The surface this binder covers on bacterial dihydrofolate reductase is made of a stretch of helix and the loops around it. It offers prolines, aromatic rings and aliphatic side chains, interspersed with charged groups. The binder is a helical miniprotein of 73 residues.

Target sequence: MSIELIWAQDYNGGIGKKGKLPWHIPEDLINFKKITTGHPIIMGRKTWDSLPFKPLPGRSNIVLSSRKINNIEVYNSVDDCLKMVNKKMPPKIFVIGGQSVYESFFQKASVLHLTLVHQKIKNIDTFFPVSLKEIEKKFNKIRTVSISKKATYSRWEPINKNPLS

Starting binder sequence: MKKLENFTDDDLRLVAIFFAIQFNDELLDEVEDLDDKADSMSEEEYKKKEKALVMKIKKAIEKEIKRDEKEAQ

The predicted pose of the binder on its target:
Amino acid sequence: MSIELIWAQDYNGGIGKKGKLPWHIPEDLINFKKITTGHPIIMGRKTWDSLPFKPLPGRSNIVLSSRKINNIEVYNSVDDCLKMVNKKMPPKIFVIGGQSVYESFFQKASVLHLTLVHQKIKNIDTFFPVSLKEIEKKFNKIRTVSISKKATYSRWEPINKNPLS
Amino acid sequence: MKKLENFTDDDLRLVAIFFAIQFNDELLDEVEDLDDKADSMSEEEYKKKEKALVMKIKKAIEKEIKRDEKEAQ
């Protein structure tokens, strides 16, 4: 099972402002849909609450929370989430935020899907928990695509892959 | 689904584009087509077409909300 993180950030690691994405880049949303459709998506409660329409179609929506959500798969720990999701043996799962959920899964990640946003945004209050410098120490950038004039998507894989996987 | 009246006017364009992309493949195709043709039209023509597309998406959202309410009866 591949644990994959997907997010968009500015040059300084900014991912959010007052519980919302700080930019409007339709191409990033299109790229997100294309990459995640058909696979489980794992998110924190704040990210779930931030979705203007939910659950996201064509994807098993899974929320990490201490509180239940009607008709939605909820777990109160990463370990319980992974135990239950792994029983279905999905080839990939995607972690879609927020900050604390990215942090909890980062050491388990086998792929990073990083969109770098070319905008300056005032008053960013939420950041990706691992700096680009630290990512570059552990991951190789395998593929880069300009998805618009405002954003560049990159796929990253660990520098030292497990030799037995 | 959230009702449209719960969003500010500035948020409505963002919310409409989100819905088109995530929830409706035909509207997604229209968003992509407009973006692909953006460089071949004037800024005024682009903004006019974007506004028309956003209004079309708003109607689609309202139709989905109305359908969900009818099925709950």

Every structure here is computed, and every verdict on binding comes from a predicted interface, not a measurement. Each round mutates the best design so far, and its mutations are carried forward only if they improve on it.

Round 1 changes D to Q at position 25, in the binder's second helix, where the aspartate forms a salt bridge with the target's K33. The mutation is predicted to be roughly neutral for binding, so the starting design stays. The glutamine only grazes K33, which suggests that this salt bridge contributes little.

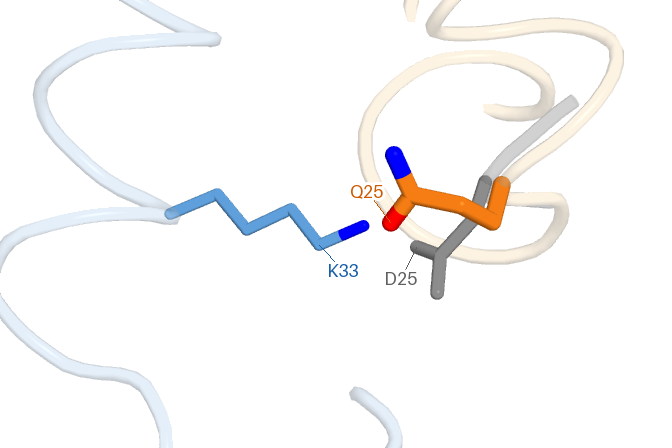
D to Q at position 25 beside the target's K33, with the old side chain gray, the new one orange and target residues blue. Throughout, dashed lines are the polar contacts of just the one model drawn; the discussion ignores those that don't recur across predictions.

Round 2 changes D to Y at position 39, further along that helix, where the aspartate pairs with the target's K149. As far as predicted binding goes, this is severely detrimental. The variant cannot be placed on the target with confidence, so the cause is uncertain: it could be the lost charge pair, the bulky ring or both.

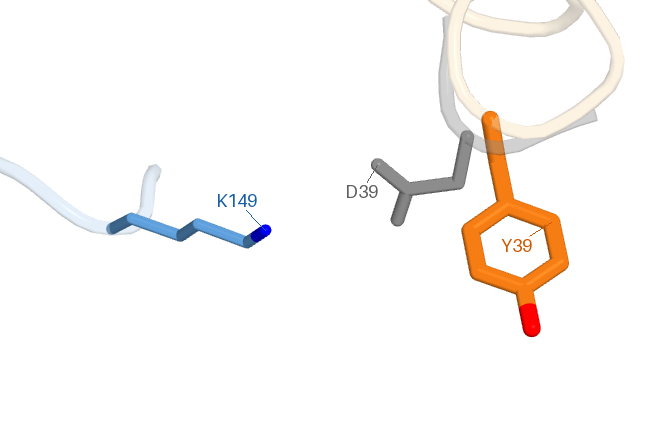
D to Y at position 39, with the target's K149.

Round 3 changes V to L at position 15, in the first helix, where valine rests against the target's P52 and F53. After this mutation, the computed affinity is lower. Leucine touches the same two residues, so the contacts do not explain the loss, though a longer side chain may fit less comfortably.

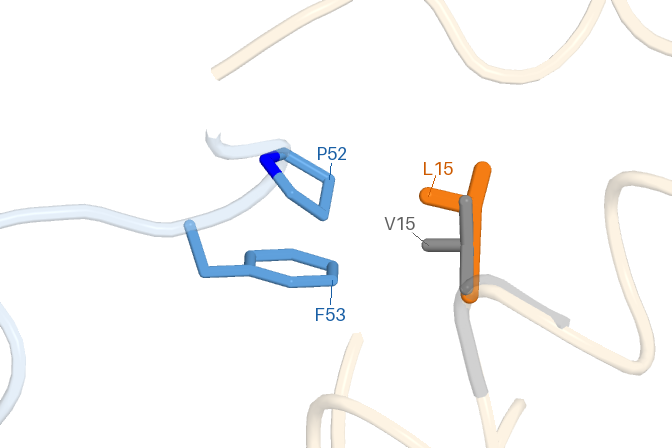
V to L at position 15, with the target's P52 and F53.

Round 4 changes Q to E at position 22 and I to R at position 61. The glutamine, in the first helix, hydrogen bonds to the target's R59 and L29 backbone, while the isoleucine, in the third, lies against the target's F53. With both mutations, the binder is expected to bind less avidly. Glutamate makes a salt bridge with R59 and touches the target's K33 and P57, but loses the backbone bond, and arginine finds no steady partner. Glutamate lacks the amide's hydrogen bond donor, which may matter, but either mutation could be responsible.

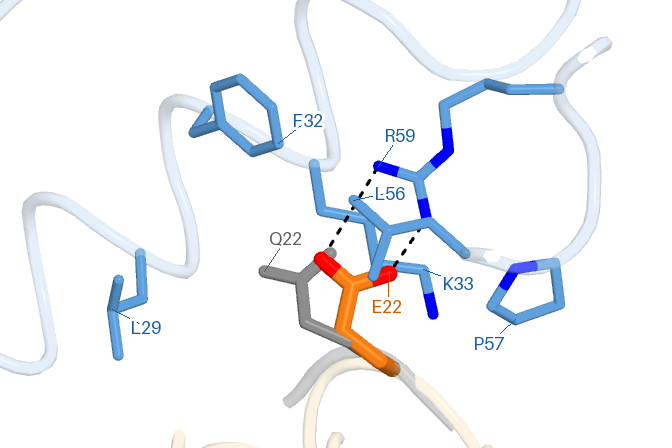
Q to E at position 22, among the target's L29, K33, P57 and R59.

Round 5 changes F to W at position 23, in the first helix, where the ring nestles among the target's F53, L56 and P57. Relative to the best design so far, this is predicted to be highly detrimental to binding. No reliable bound arrangement emerges, perhaps because the larger indole does not fit against this loop.

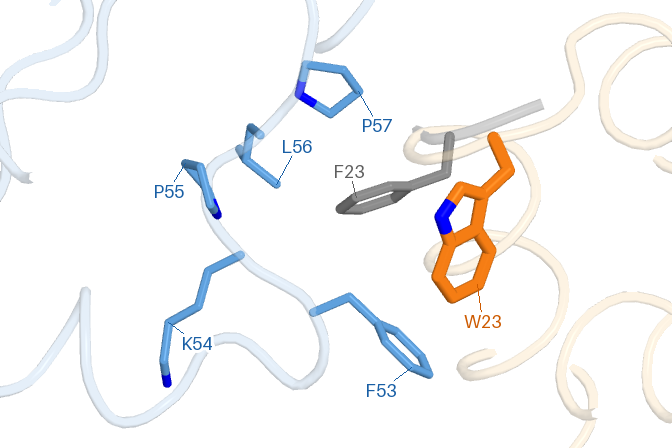
F to W at position 23, overlaid on the earlier design's pose beside target residues F53 to P57.

Round 6 makes two mutations in the first helix, D to L at position 11 and F to Q at position 19. The aspartate pairs with the target's K20, and the phenylalanine leans on the target's F53. For modelled binding, the combination is very harmful. The complex is too uncertain to read contacts from. Replacing a hydrophobic partner of F53 with a polar amide is a plausible cost, but it cannot be separated from the loss of the charge.

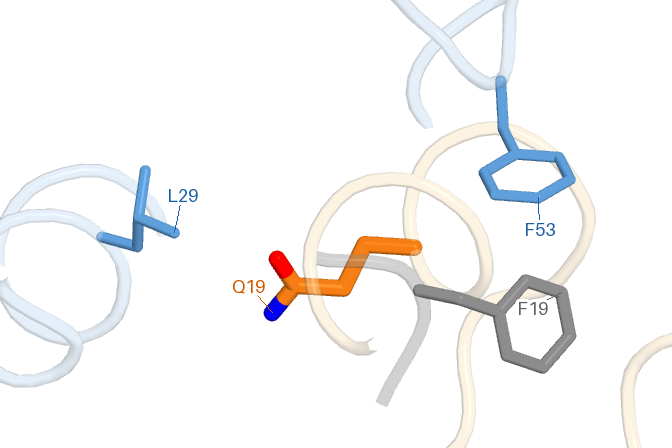
F to Q at position 19, overlaid on the earlier design's pose with the target's L29 and F53.

Round 7 changes I to M at position 61, where isoleucine touches the target's F53. Afterwards, the predicted affinity is about the same, and the mutation is not kept. Methionine still meets F53, as the binder's I65 now does, while the binder's F18 and L28 lose touch with the target's F53 and I30, respectively. Another hydrophobic side chain seems to serve equally well here.

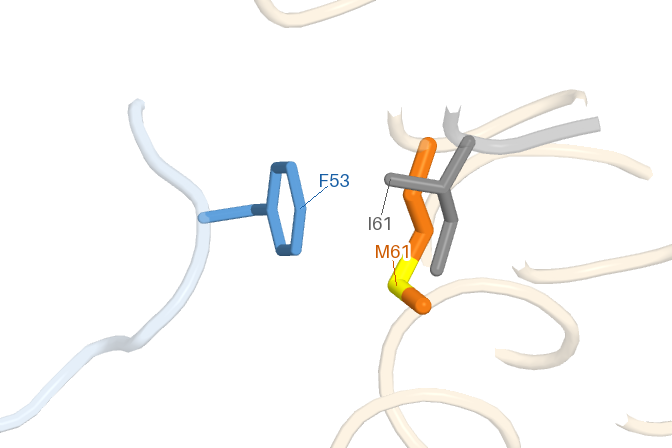
I to M at position 61, with the target's F53.

Round 8 changes L to H at position 14 and F to V at position 18, both in the first helix. The leucine sits on the target's H24, and the phenylalanine spans its L29, P52, F53 and L56. With these mutations, the binder may well bind less avidly, according to the prediction. Histidine only brushes the target's L21 and H24, valine reaches P52 alone, and the binder's Q22 loses its backbone bond. Valine is probably too small to fill the ring's place, although the histidine may share the blame.

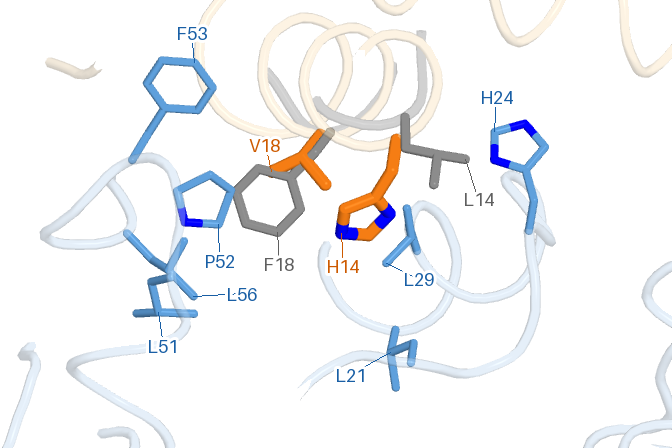
L to H at position 14 and F to V at position 18, with the target's L21, H24, L29, P52, F53 and L56.

Round 9 changes Q to I at position 22 and L to D at position 28. The glutamine bonds to the target's L29 and R59, and the leucine, in the second helix, covers the target's I30 and K33. The pair is predicted to be strongly detrimental to binding, and no trustworthy complex results. Isoleucine cannot make side chain hydrogen bonds, and aspartate would bring a charge next to the nonpolar I30, so either could do the damage.

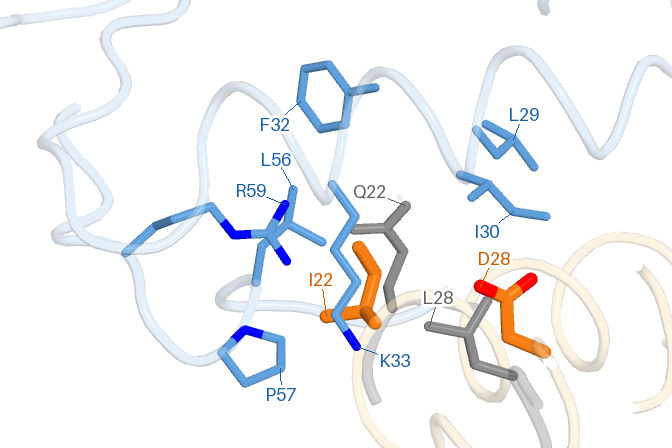
Q to I at position 22 and L to D at position 28, overlaid on the earlier design's pose with the target's L29, I30, K33 and R59.

Round 10 changes D to E at position 11 and I to F at position 17, both in the first helix. The aspartate pairs with the target's K20, and the isoleucine lies against its H24 and P26. As far as predicted binding goes, the result is beneficial, and both mutations are carried forward. Glutamate hardly reaches K20, while phenylalanine keeps both of isoleucine's partners. An aromatic face may suit the histidine and proline rings better, though neither mutation is tested alone.

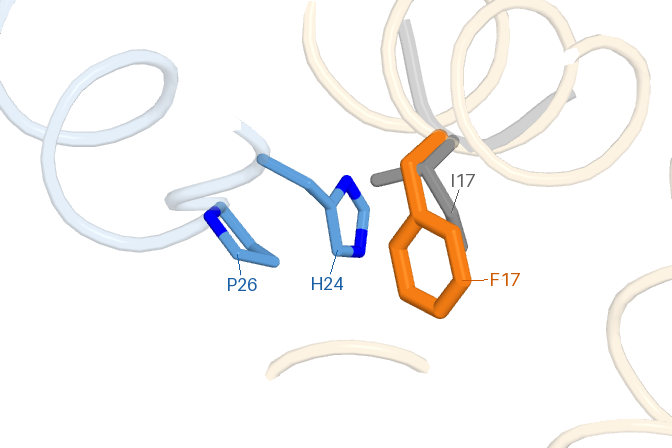
I to F at position 17, with the target's H24 and P26.

Round 11 changes Q to W at position 22, replacing the amide that bonds to the target's L29 backbone and R59. After this mutation, the computed affinity is lower. Tryptophan spreads over the target's F32, K33, L56, P57 and R59, but both hydrogen bonds go. The binder's F23 also loses its contact with L56, and its D25 the salt bridge with K33. Broader contact apparently does not make up for well placed polar bonds.

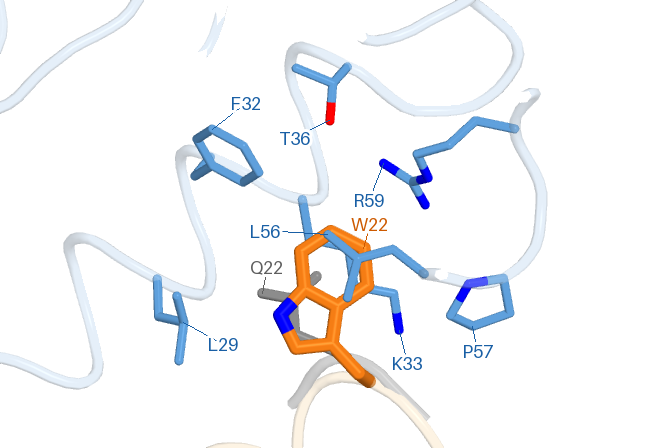
Q to W at position 22, among the target's L29, F32, K33, L56, P57 and R59.

Round 12 changes M to L at position 1 and F to Y at position 23. The methionine, in a loop at the binder's start, touches the target's P52 and F53, and the phenylalanine meets its F53, L56 and P57. With these mutations, the binder is expected to bind far less avidly. Leucine keeps methionine's partners. Tyrosine hydrogen bonds to the target's backbone at F53, K54 and P55 but loses L56, suggesting that the hydroxyl draws the ring out of its hydrophobic seat.

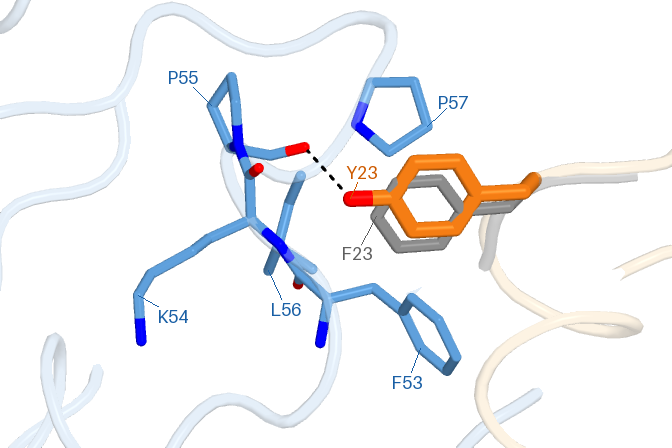
F to Y at position 23, beside target residues F53 to P57.

Round 13 changes L to R at position 14 and D to R at position 68. The leucine rests on the target's H24, while the aspartate, in the third helix, has no steady target contact. Relative to the best design so far, the pair is predicted to be beneficial for binding, and both are kept. The binder's R14 retains H24 and hydrogen bonds to the target's backbone at L21 and W23, while its R68 bonds to the target's K54 backbone. Arginine's reach and multiple donors probably suit these loops' carbonyls, but each mutation's share is unknown.

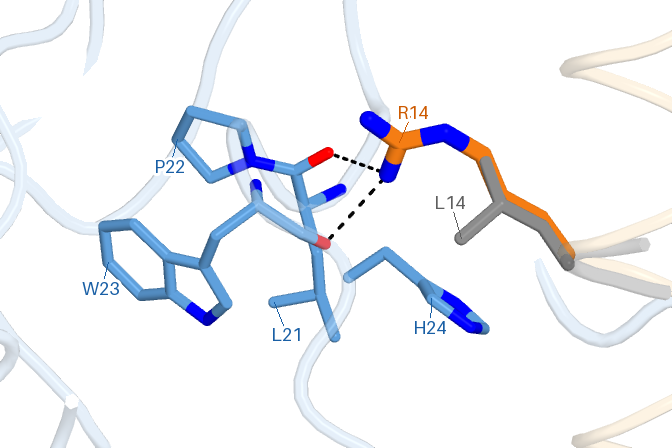
L to R at position 14, with the target's L21, P22, W23 and H24.

Round 14 changes R to Y at position 13 and F to Y at position 23. The arginine, in the first helix, lies against the target's H24 and hydrogen bonds to it, and the phenylalanine contacts the target's F53, L56 and P57. For modelled binding, this is detrimental. The binder's Y13 scarcely meets H24, and its Y23 again trades L56 for backbone bonds. Both changes may cost something.

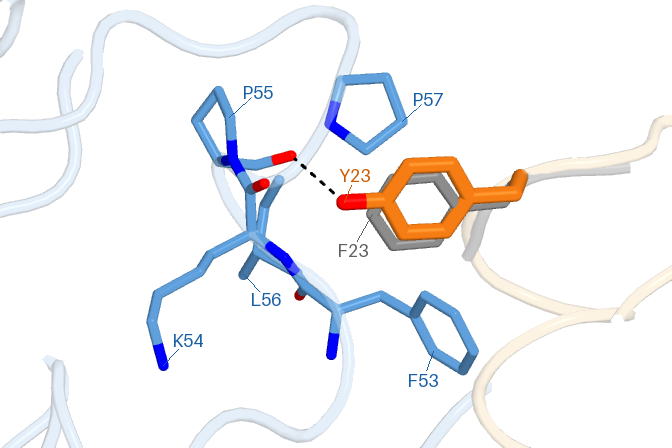
F to Y at position 23, with the target's F53, K54, P55, L56 and P57.

Round 15 changes D to R at position 35, in the second helix, where the aspartate sits close to the target's E27. After this mutation, the predicted affinity is higher, and the arginine is carried forward. It forms a salt bridge with E27 and lies against both that residue and the target's P26, while the binder's E32 regains a contact with the target's I30. Turning repulsion into attraction is the likely reason.

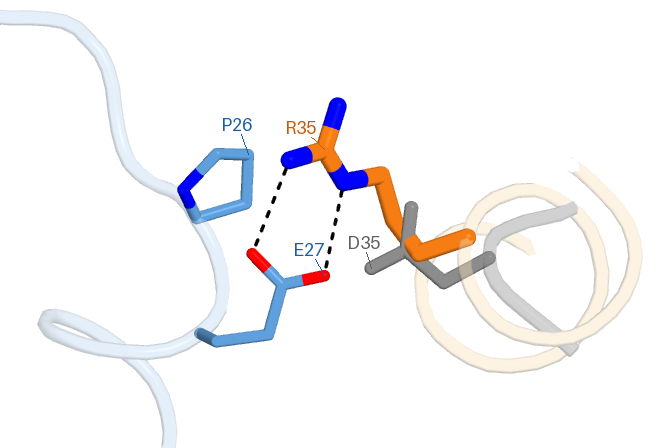
D to R at position 35, with the target's P26 and E27.

Round 16 changes E to W at position 32, in the second helix, and I to L at position 61. The old residues touch the target's I30 and F53, respectively. With these mutations, the binder is expected to bind much as before, so neither is kept. Each new side chain retains its predecessor's partner, and the gains and losses in contact elsewhere appear to balance.

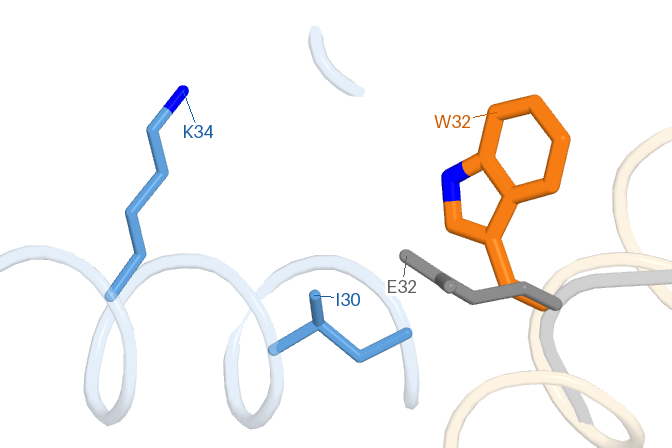
E to W at position 32, with the target's I30 and K34.

Round 17 changes I to N at position 21 and F to Y at position 23. The isoleucine, in the first helix, fits against the target's P26, L29 and I30, with its backbone bonded to the target's K33, and the phenylalanine meets the target's F53, L56 and P57. The pair is predicted to be severely detrimental to binding. Asparagine keeps I30 and K33 and bonds to the L29 backbone, but gives up packing against P26 and L29, while tyrosine again loses L56. The new hydrogen bonds seem a poor exchange for hydrophobic contact.

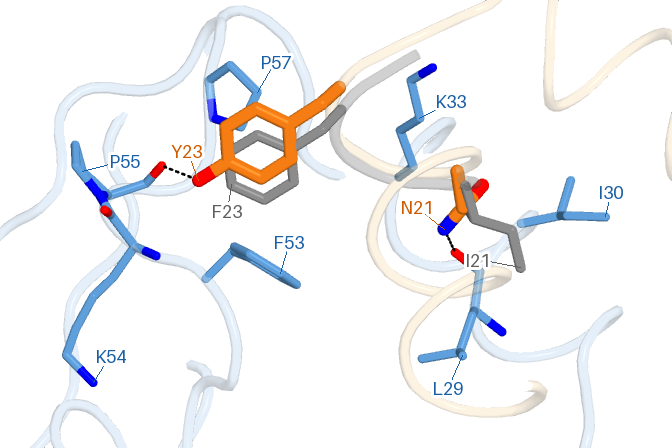
I to N at position 21 and F to Y at position 23, with the target's L29, I30, K33, F53, K54, P55 and P57.

The best design overall comes from round 15 and is predicted to bind far better than the start. It carries D to E at position 11, L to R at 14, I to F at 17, and D to R at both 35 and 68.

Its sequence: MKKLENFTDDELRRVAFFFAIQFNDELLDEVEDLRDKADSMSEEEYKKKEKALVMKIKKAIEKEIKRREKEAQ

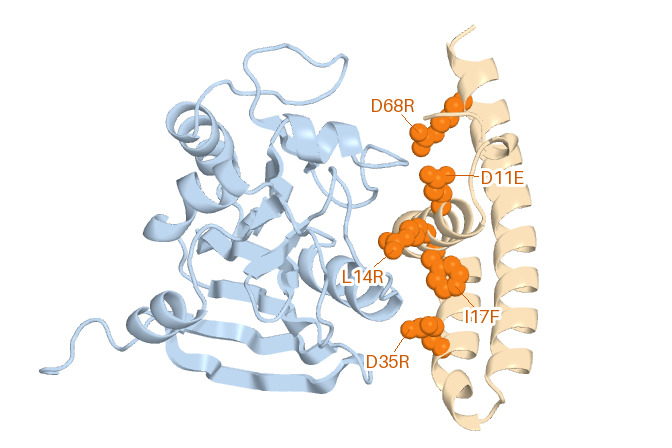
The whole final complex, with the target pale blue, the binder pale orange and the side chains that differ from the start as orange spheres.

Against this target, the predictions favor a first helix with a closely fitted hydrophobic face. The binder's V15, F18, F19 and F23 meet the target loop around F53, while its F17 and I21 cover the patch from the target's H24 to I30. Size matters, since leucine at 15 and tryptophan at 23 each lower predicted binding on their own. Every variant with tyrosine at 23 also fares worse, as do those with a small residue at 18 or a polar one at 19 or 21, although each carries a second mutation. At binder position 22, glutamine is preferred, probably because it can bond to both the target's L29 backbone and R59.

Around this core, the predictions favor arginine at binder position 35, facing the target's E27, and aspartate at 39, facing its K149. Arginines at 14 and 68, within reach of the target's loop backbones, are favored as a pair. Binder positions 25 and 32 look more forgiving, and 61 accepts other hydrophobic residues of similar size. The things to avoid are a negative charge beside the target's E27, extra bulk where the fit is already close, and polar groups that gain hydrogen bonds at the expense of hydrophobic packing.